Side-chain substitutions in a minibinder against an ATP synthase delta/epsilon domain

Target sequence: MIETEKEKILQVRINKATEVVWEGEALSVSSRNAKGEFDILGMHSNFICLVRDDPIKIIQLDGTSNTYNFKQSVLFVNNNTVKIYSNIE

Starting binder sequence: QEFHEDDPEEKELIGEAIKQQIRQDLRAIERFERELENKDLSAEVRKLARRRLKEAIEILQDLGAIYELLKAGEEEEREEAEEEEEEEERR

Computed backbone of the complex, before any changes:
């Protein structure tokens, strides 16, 4: 059991243009942008980036991971909130 | 993993992506509004459509706010300089 696993929890929401694709709690959100690979963990600094044609990986509280593939996503990170706005794959 | 300043080209691409998504969201809102004018919807379908419309409006508001944050950083710096000059003349 990881000592830090309950320390910080992300609130993640993935949106398409008109609907919420997924919303829930997560341990991390990971992907790749123009500057390289990145990981978003709790208490992250404010951050806006663009992800194109790269998977977005979400690790949930129970350790399961889900991967989402969109043509283009805008990720907005504010404190422990991660909002993702995506186009159709 | 820490925040890094975006270069101007990346900021422009982010802005265009946001505007594209706003346009798509507006079109879908119009479609939901037309769907809700259909009096033949069952109560369950109508409730779902209202929920979808509300969610789409909230998403639109989020996108607008994020776009304003993206733009405000540059404009605030210029406006703050002008306001400081004006405030110094009064005080």
């Amino acid at each position: 059991m990881i000592e830090t696993e309950k320390e910080k929890i992300l609130q993640v929401r993935i949106n398409k243009a008109t609907e919420v694709v997924w919303e829930g709690e997560a341990l991390s959100v990971s992907s790749r942008n123009a500057k390289g690979e990145f990981d978003i963990l709790g208490m992250h600094s404010n951050f806006i980036c663009l992800v194109r044609d790269d998977p977005i990986k979400i690790i949930q509280l129970d350790g399961t991971s889900n991967t989402y593939n969109f043509k283009q996503s805008v990720l907005f990170v504010n404190n422990n909130t991660v909002k993702i706005y995506s186009n159709i794959e | 993993q820490e925040f890094h300043e975006d270069d101007p080209e990346e900021k422009e691409l982010i802005g265009e992506a946001i505007k594209q998504q706003i346009r798509q969201d507006l079109r879908a809102i119009e479609r939901f509004e037309r769907e809700l004018e259909n009096k033949d919807l069952s109560a369950e379908v109508r409730k779902l459509a209202r929920r979808r419309l509300k969610e789409a409006i909230e998403i639109l508001q989020d996108l607008g706010a994020i776009y304003e944050l993206l733009k405000a950083g540059e404009e605030e710096e210029r406006e703050e300089a002008e306001e400081e000059e004006e405030e110094e003349e009064r005080r």

The target was an ATP synthase F1 complex delta/epsilon subunit N-terminal domain-containing protein from the Patescibacteria group. The site lay mainly on its strands, where I48, C49, V74, F76 and Y85 offered a largely nonpolar surface, accompanied by charged R13, E19 and K83 and by loop residues including A17, T18 and I88. The 91-residue binder met this surface with its first two helices and its N-terminal loop. All structures and effects were obtained by computation, and none was measured experimentally. Each step was compared with the working design, meaning the best binder up to that point.

In the first step, with F to L at position 3 and R to S at position 52, predicted binding stayed about where it was. Binder F3, in the loop, had rested against target N46, whereas leucine found no lasting partner. On the second helix, serine gave up the salt bridge to target E19 and only grazed target T18. Both contacts appeared dispensable in this setting, and the starting sequence was retained.

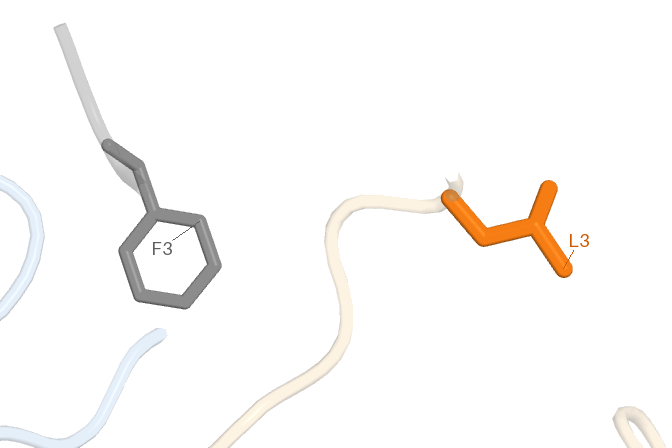
F to L at position 3, with the old binder overlaid on the new pose; old side chains are gray, new ones orange and target residues blue, although none is close enough to be drawn here. Throughout, dashed lines are the polar contacts of just the one model drawn; the description keeps to bonds found in a majority of the models.

The substitution of Q to K at position 1 was computed to be essentially neutral. Neither residue at this loop terminus held a steady contact with the target, so the added charge had no evident partner. It was not kept.

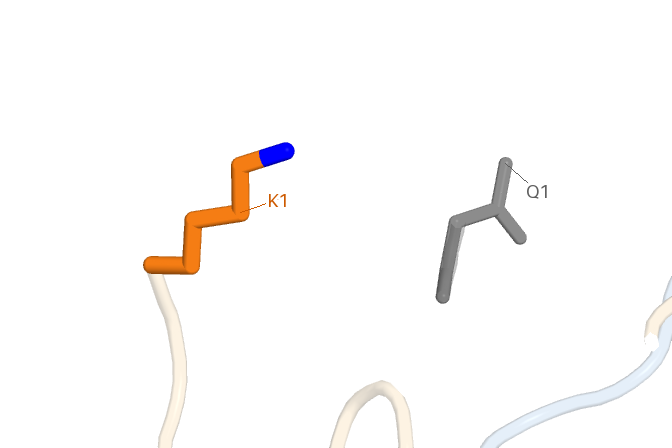
Q to K at position 1, with the old binder overlaid on the new pose and no target residue near enough to draw.

Given A to Y at position 28 and L to F at position 69, the next variant was expected roughly to equal the working design. On the first helix, tyrosine lay against target A17 and T18, where alanine had scarcely reached T18. On the second, phenylalanine met target F76 as leucine had. Binder A17, meanwhile, lost target Q72. The extra bulk brought no net benefit and was left out.

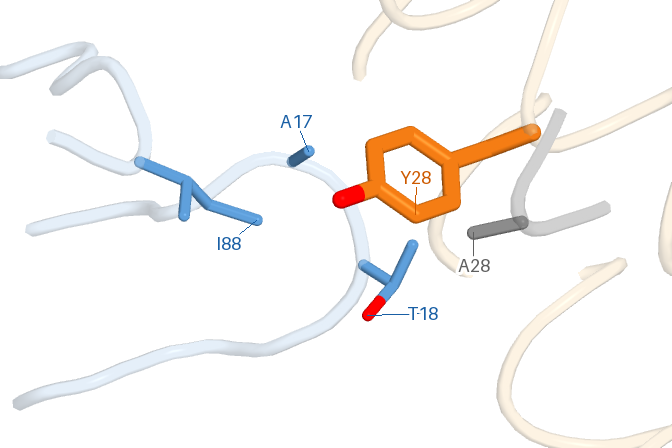
A to Y at position 28, beside target A17, T18 and I88.

The variant with Q to E at position 24 was assessed next, and its predicted binding was stronger than that of the working design. This first-helix glutamine had only brushed target A17 and N87, while glutamate formed a hydrogen bond to the backbone of target I88. A carboxylate is a good acceptor for a backbone amide, which may account for the gain. E24 was carried forward.

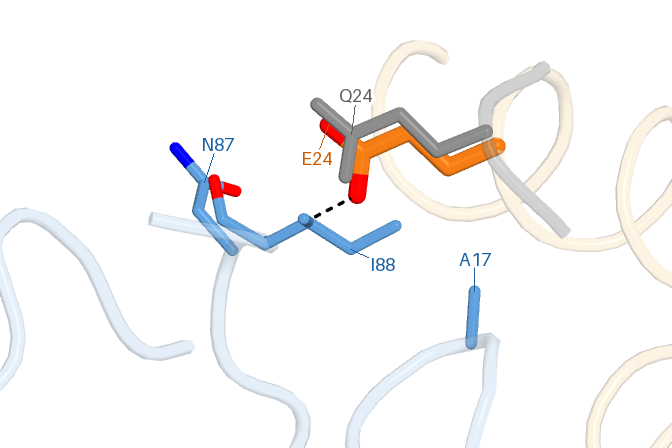
Q to E at position 24, beside target A17, N87 and I88.

Relative to this working design, I to W at position 14 greatly lowered predicted affinity. The isoleucine, on the first helix, had nestled against target I48 and C49. With tryptophan, no reliable bound arrangement was obtained, suggesting that the space could not hold so large a ring. Isoleucine stayed.

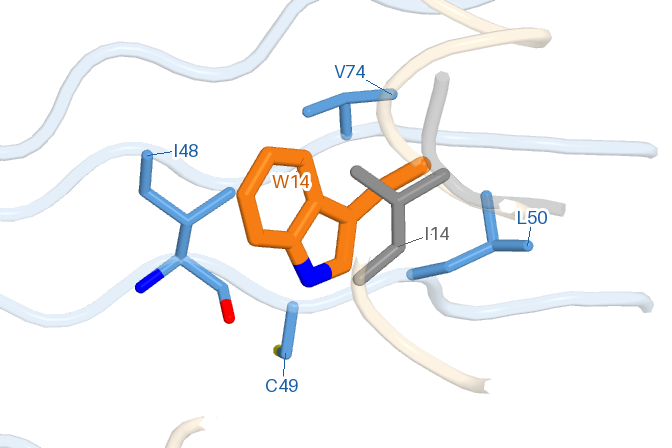
I to W at position 14, beside target I48, C49, L50 and V74.

Together, E to S at position 5 and I to L at position 66 weakened modelled binding. Serine removed a salt bridge between the binder's loop and target K35. Leucine, on the second helix, preserved the contacts with target F76 and Y85 and added I48. The lost charge pair was a plausible cause, but the altered shape at position 66 could not be excluded. Both were discarded.

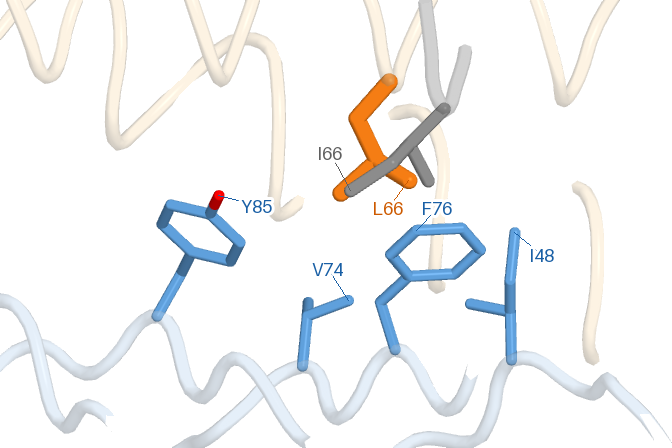
I to L at position 66, beside target I48, V74, F76 and Y85.

When it came to Q to F at position 21 and D to H at position 25, both on the first helix, predicted binding improved. Binder Q21 had touched target Y85 and hydrogen-bonded to the backbone of S86. Phenylalanine exchanged that bond for broad packing across target Q72, V74, Y85, S86 and N87. Histidine settled against target A17, which aspartate had hardly reached. Fuller coverage of the surface probably helped, although the credit could not be divided between the rings. Both entered the working design.

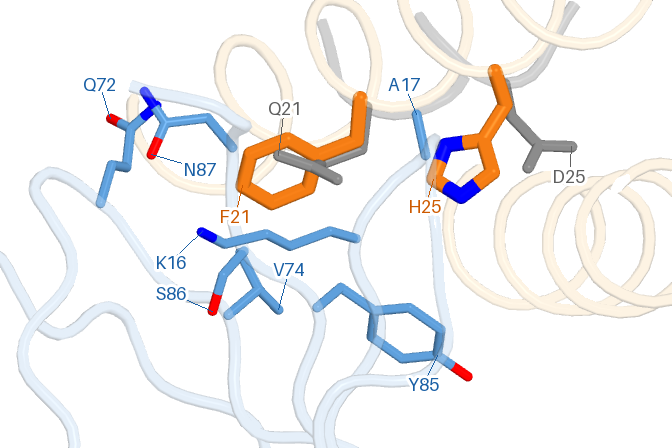
Q to F at position 21 and D to H at position 25, beside target A17, Q72, V74, Y85, S86 and N87.

For L to I at position 13 combined with E to Y at position 24, the computed effect was strongly unfavorable. Either residue at position 13, on the first helix, made only glancing contact with target L50 and R52. Glutamate 24 now lay loosely near target A17 and S86 to I88, whereas tyrosine pressed against A17, T18 and I88. Along the same helix, binder I14, A17 and A28 each lost a contact. The ring may have displaced the helix, though its effect was not isolated, and the pair was rejected.

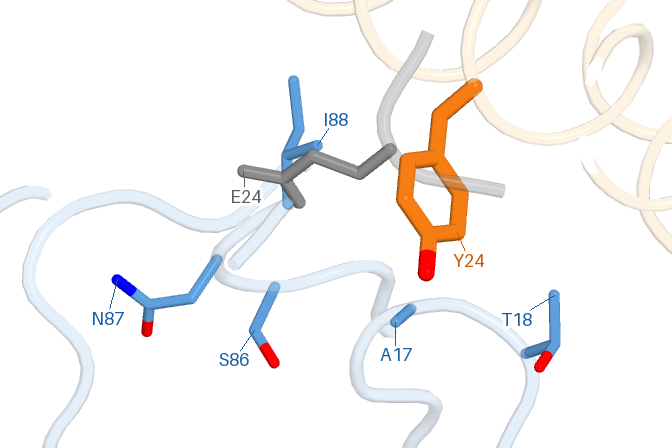
E to Y at position 24, beside target A17, T18, S86, N87 and I88.

With I to V at position 66, the binder was expected to perform about as well as the working design. The smaller branched residue still reached target F76 but no longer Y85, so the latter contact seemed unnecessary from this position. Isoleucine was retained.

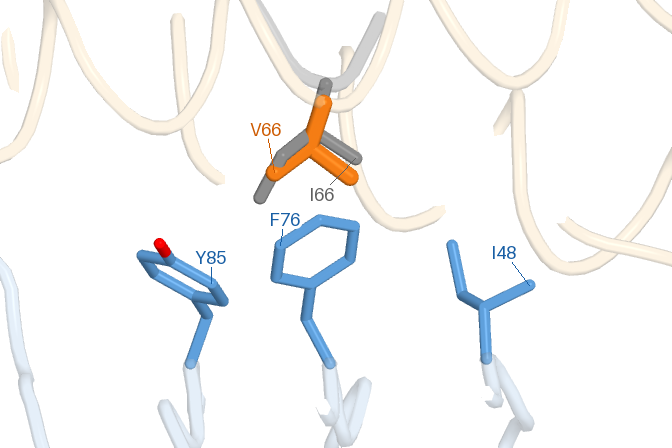
I to V at position 66, beside target I48, F76 and Y85.

The next step examined E to D at position 24, and predicted binding was on par with the working design. Aspartate sat against target I88, which glutamate had only skimmed. The shorter acid thus appeared an adequate replacement, but E24 remained.

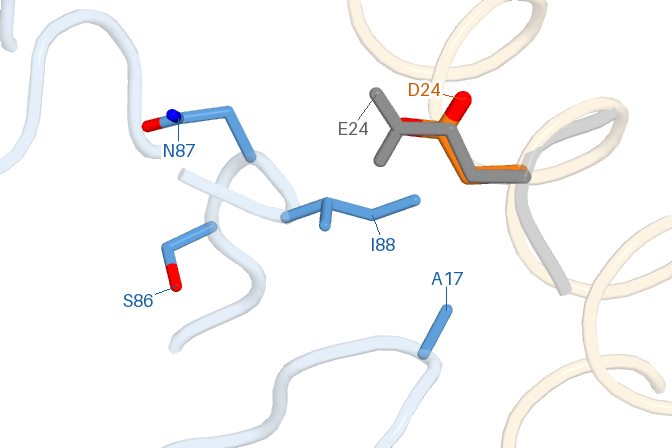
E to D at position 24, beside target A17, S86, N87 and I88.

Against the same baseline, L to F at position 63 sharply reduced predicted affinity. This second-helix leucine had packed against target Y85, and the phenylalanine variant could not be docked with confidence. A larger, rigid ring probably did not fit against the tyrosine, and leucine was kept.

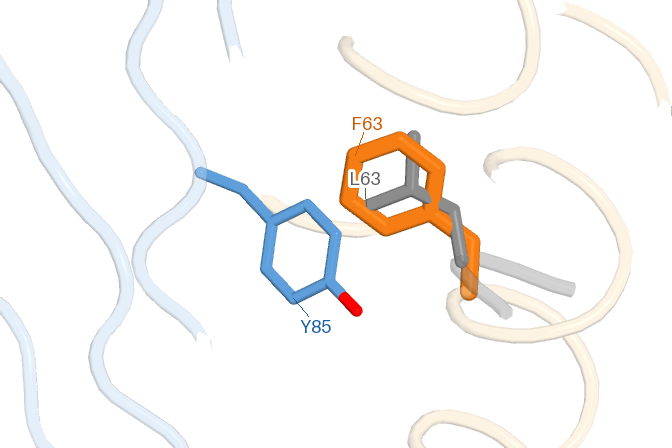
L to F at position 63, beside target Y85.

A to H at position 17 weakened modelled binding severely. The binder's alanine, on the first helix, had lain against target Q72, and histidine touched both Q72 and L50. The added contact may have reflected crowding where only a small side chain fitted. The substitution was dropped.

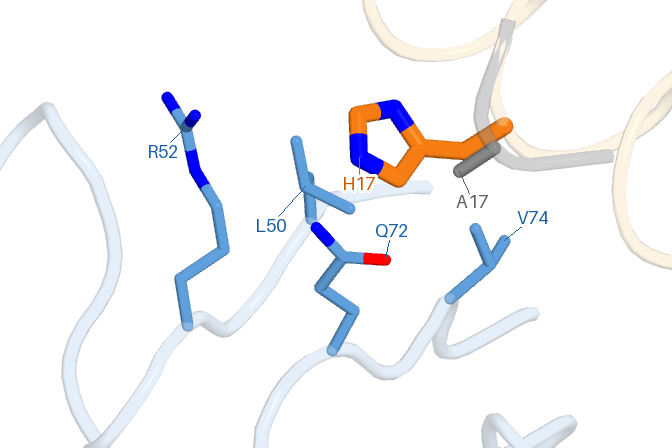
A to H at binder position 17, beside target L50, R52, Q72 and V74.

As for E to I at position 24 with H to E at position 25, predicted binding worsened. Isoleucine touched target A17 but left the S86 to I88 segment and could offer it no side-chain hydrogen bond. Glutamate met target A17 as histidine had. Loss of either the acid at 24 or the ring at 25 could have been responsible, and neither substitution was adopted.

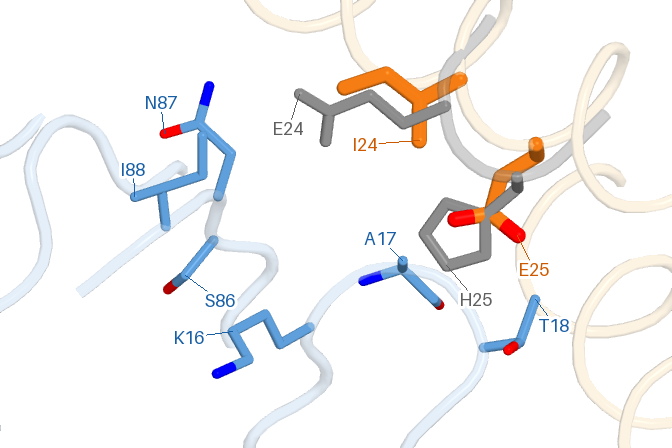
E to I at position 24 and H to E at position 25, beside target K16, A17, T18, S86, N87 and I88.

The computed effect of E to M at position 10 was approximately neutral. Methionine, on the first helix, packed against target L50, which glutamate had merely grazed, while binder I18 lost target V74. One nonpolar contact may have offset the other, and the working design stood.

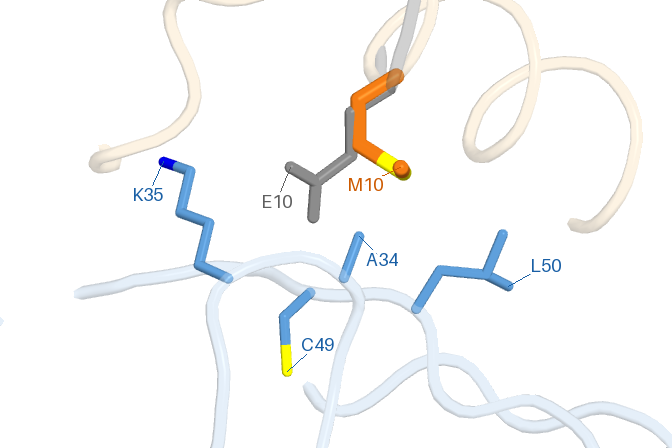
E to M at position 10, beside target A34, K35, C49 and L50.

Given I to V at position 18, the variant was expected to fall short of the working design. Both residues reached target V74 from the first helix, but valine, smaller by a methylene group, presumably filled the space less completely. Isoleucine was preserved.

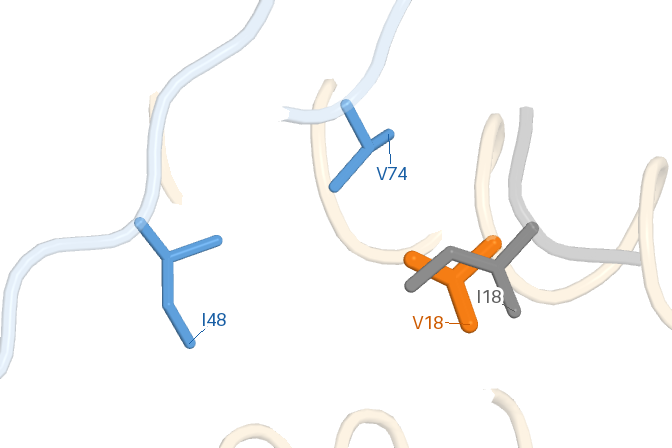
I to V at position 18, beside target I48 and V74.

A variant with I to Y at position 14 and F to I at position 21 was then assessed, and its predicted binding was far weaker. Tyrosine kept target I48, C49 and L50 and hydrogen-bonded to the L50 backbone, but lost V74. Isoleucine at 21 kept target V74 and Y85 while giving up Q72, S86 and N87. The result agreed with the earlier intolerance of tryptophan at 14, although reduced coverage at 21 may also have contributed. Both were set aside.

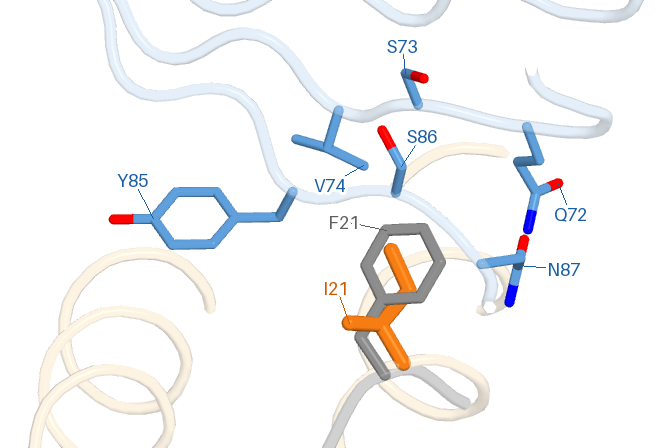
F to I at position 21, beside target Q72, S73, V74, Y85, S86 and N87.

Compared with the working design, R to L at position 52 lowered predicted affinity substantially. The binder's arginine had hydrogen-bonded to the backbone of target T18 and lain against E19, whereas leucine made only faint contact with T18. Because serine had been tolerated in the first step, in a different background and with a second substitution, the lost contacts did not fully explain the result. Arginine stayed.

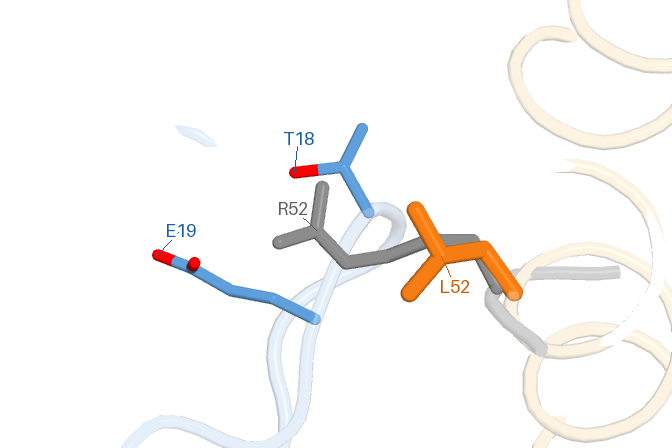
R to L at binder position 52, beside target T18 and E19.

D to E at position 62 improved modelled binding. On the second helix, aspartate had formed salt bridges with target R13 and K83 and rested against Y85. Glutamate maintained these bridges and hydrogen-bonded to Y85, while binder I59 gained contact with target R13. The longer side chain probably placed its carboxylate more favorably among these partners, and it was adopted.

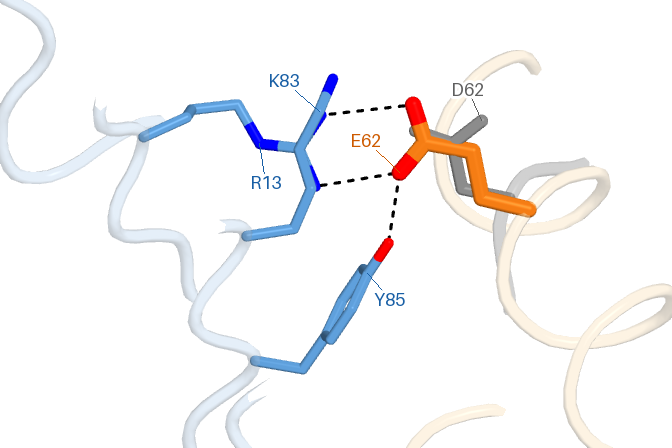
D to E at position 62, beside target R13, K83 and Y85.

The best design overall therefore combined F21, E24, H25 and E62. Its interface was modelled with confidence, and it was predicted to bind far better than the starting binder.

Final binder sequence: QEFHEDDPEEKELIGEAIKQFIREHLRAIERFERELENKDLSAEVRKLARRRLKEAIEILQELGAIYELLKAGEEEEREEAEEEEEEEERR

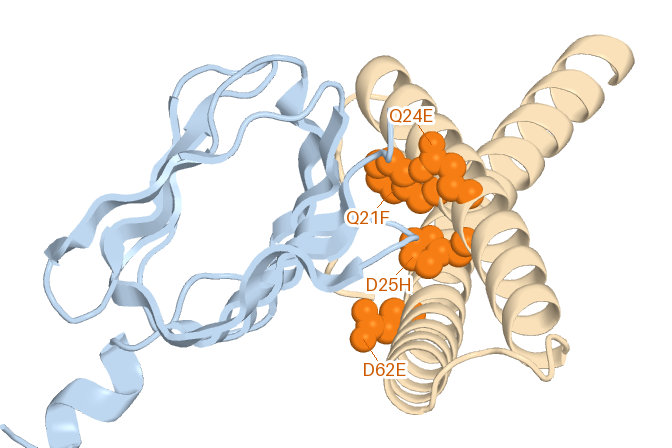
The whole final complex, with the target in pale blue, the binder in pale orange and side chains that differ from the start as orange spheres.

For this target, the predictions favored a closely fitted nonpolar core: isoleucine at binder position 14 against target I48, C49 and V74, isoleucine over valine at 18, alanine at 17 facing target Q72, and leucine at 63 against target Y85. Phenylalanine at 21, spanning target V74 and Y85, and histidine at 25, on target A17, were favored as a pair. Around this core, the models preferred an acid at 24 near target I88, glutamate at 62 between target R13, K83 and Y85, and arginine over leucine at 52 near target E19. Binder positions 1, 10, 28 and 69 accepted the replacements tried, as 66 accepted valine, without predicted gain. The clearest choices to avoid were rings at positions 14, 17 and 63, where the predictions pointed to little room for added bulk.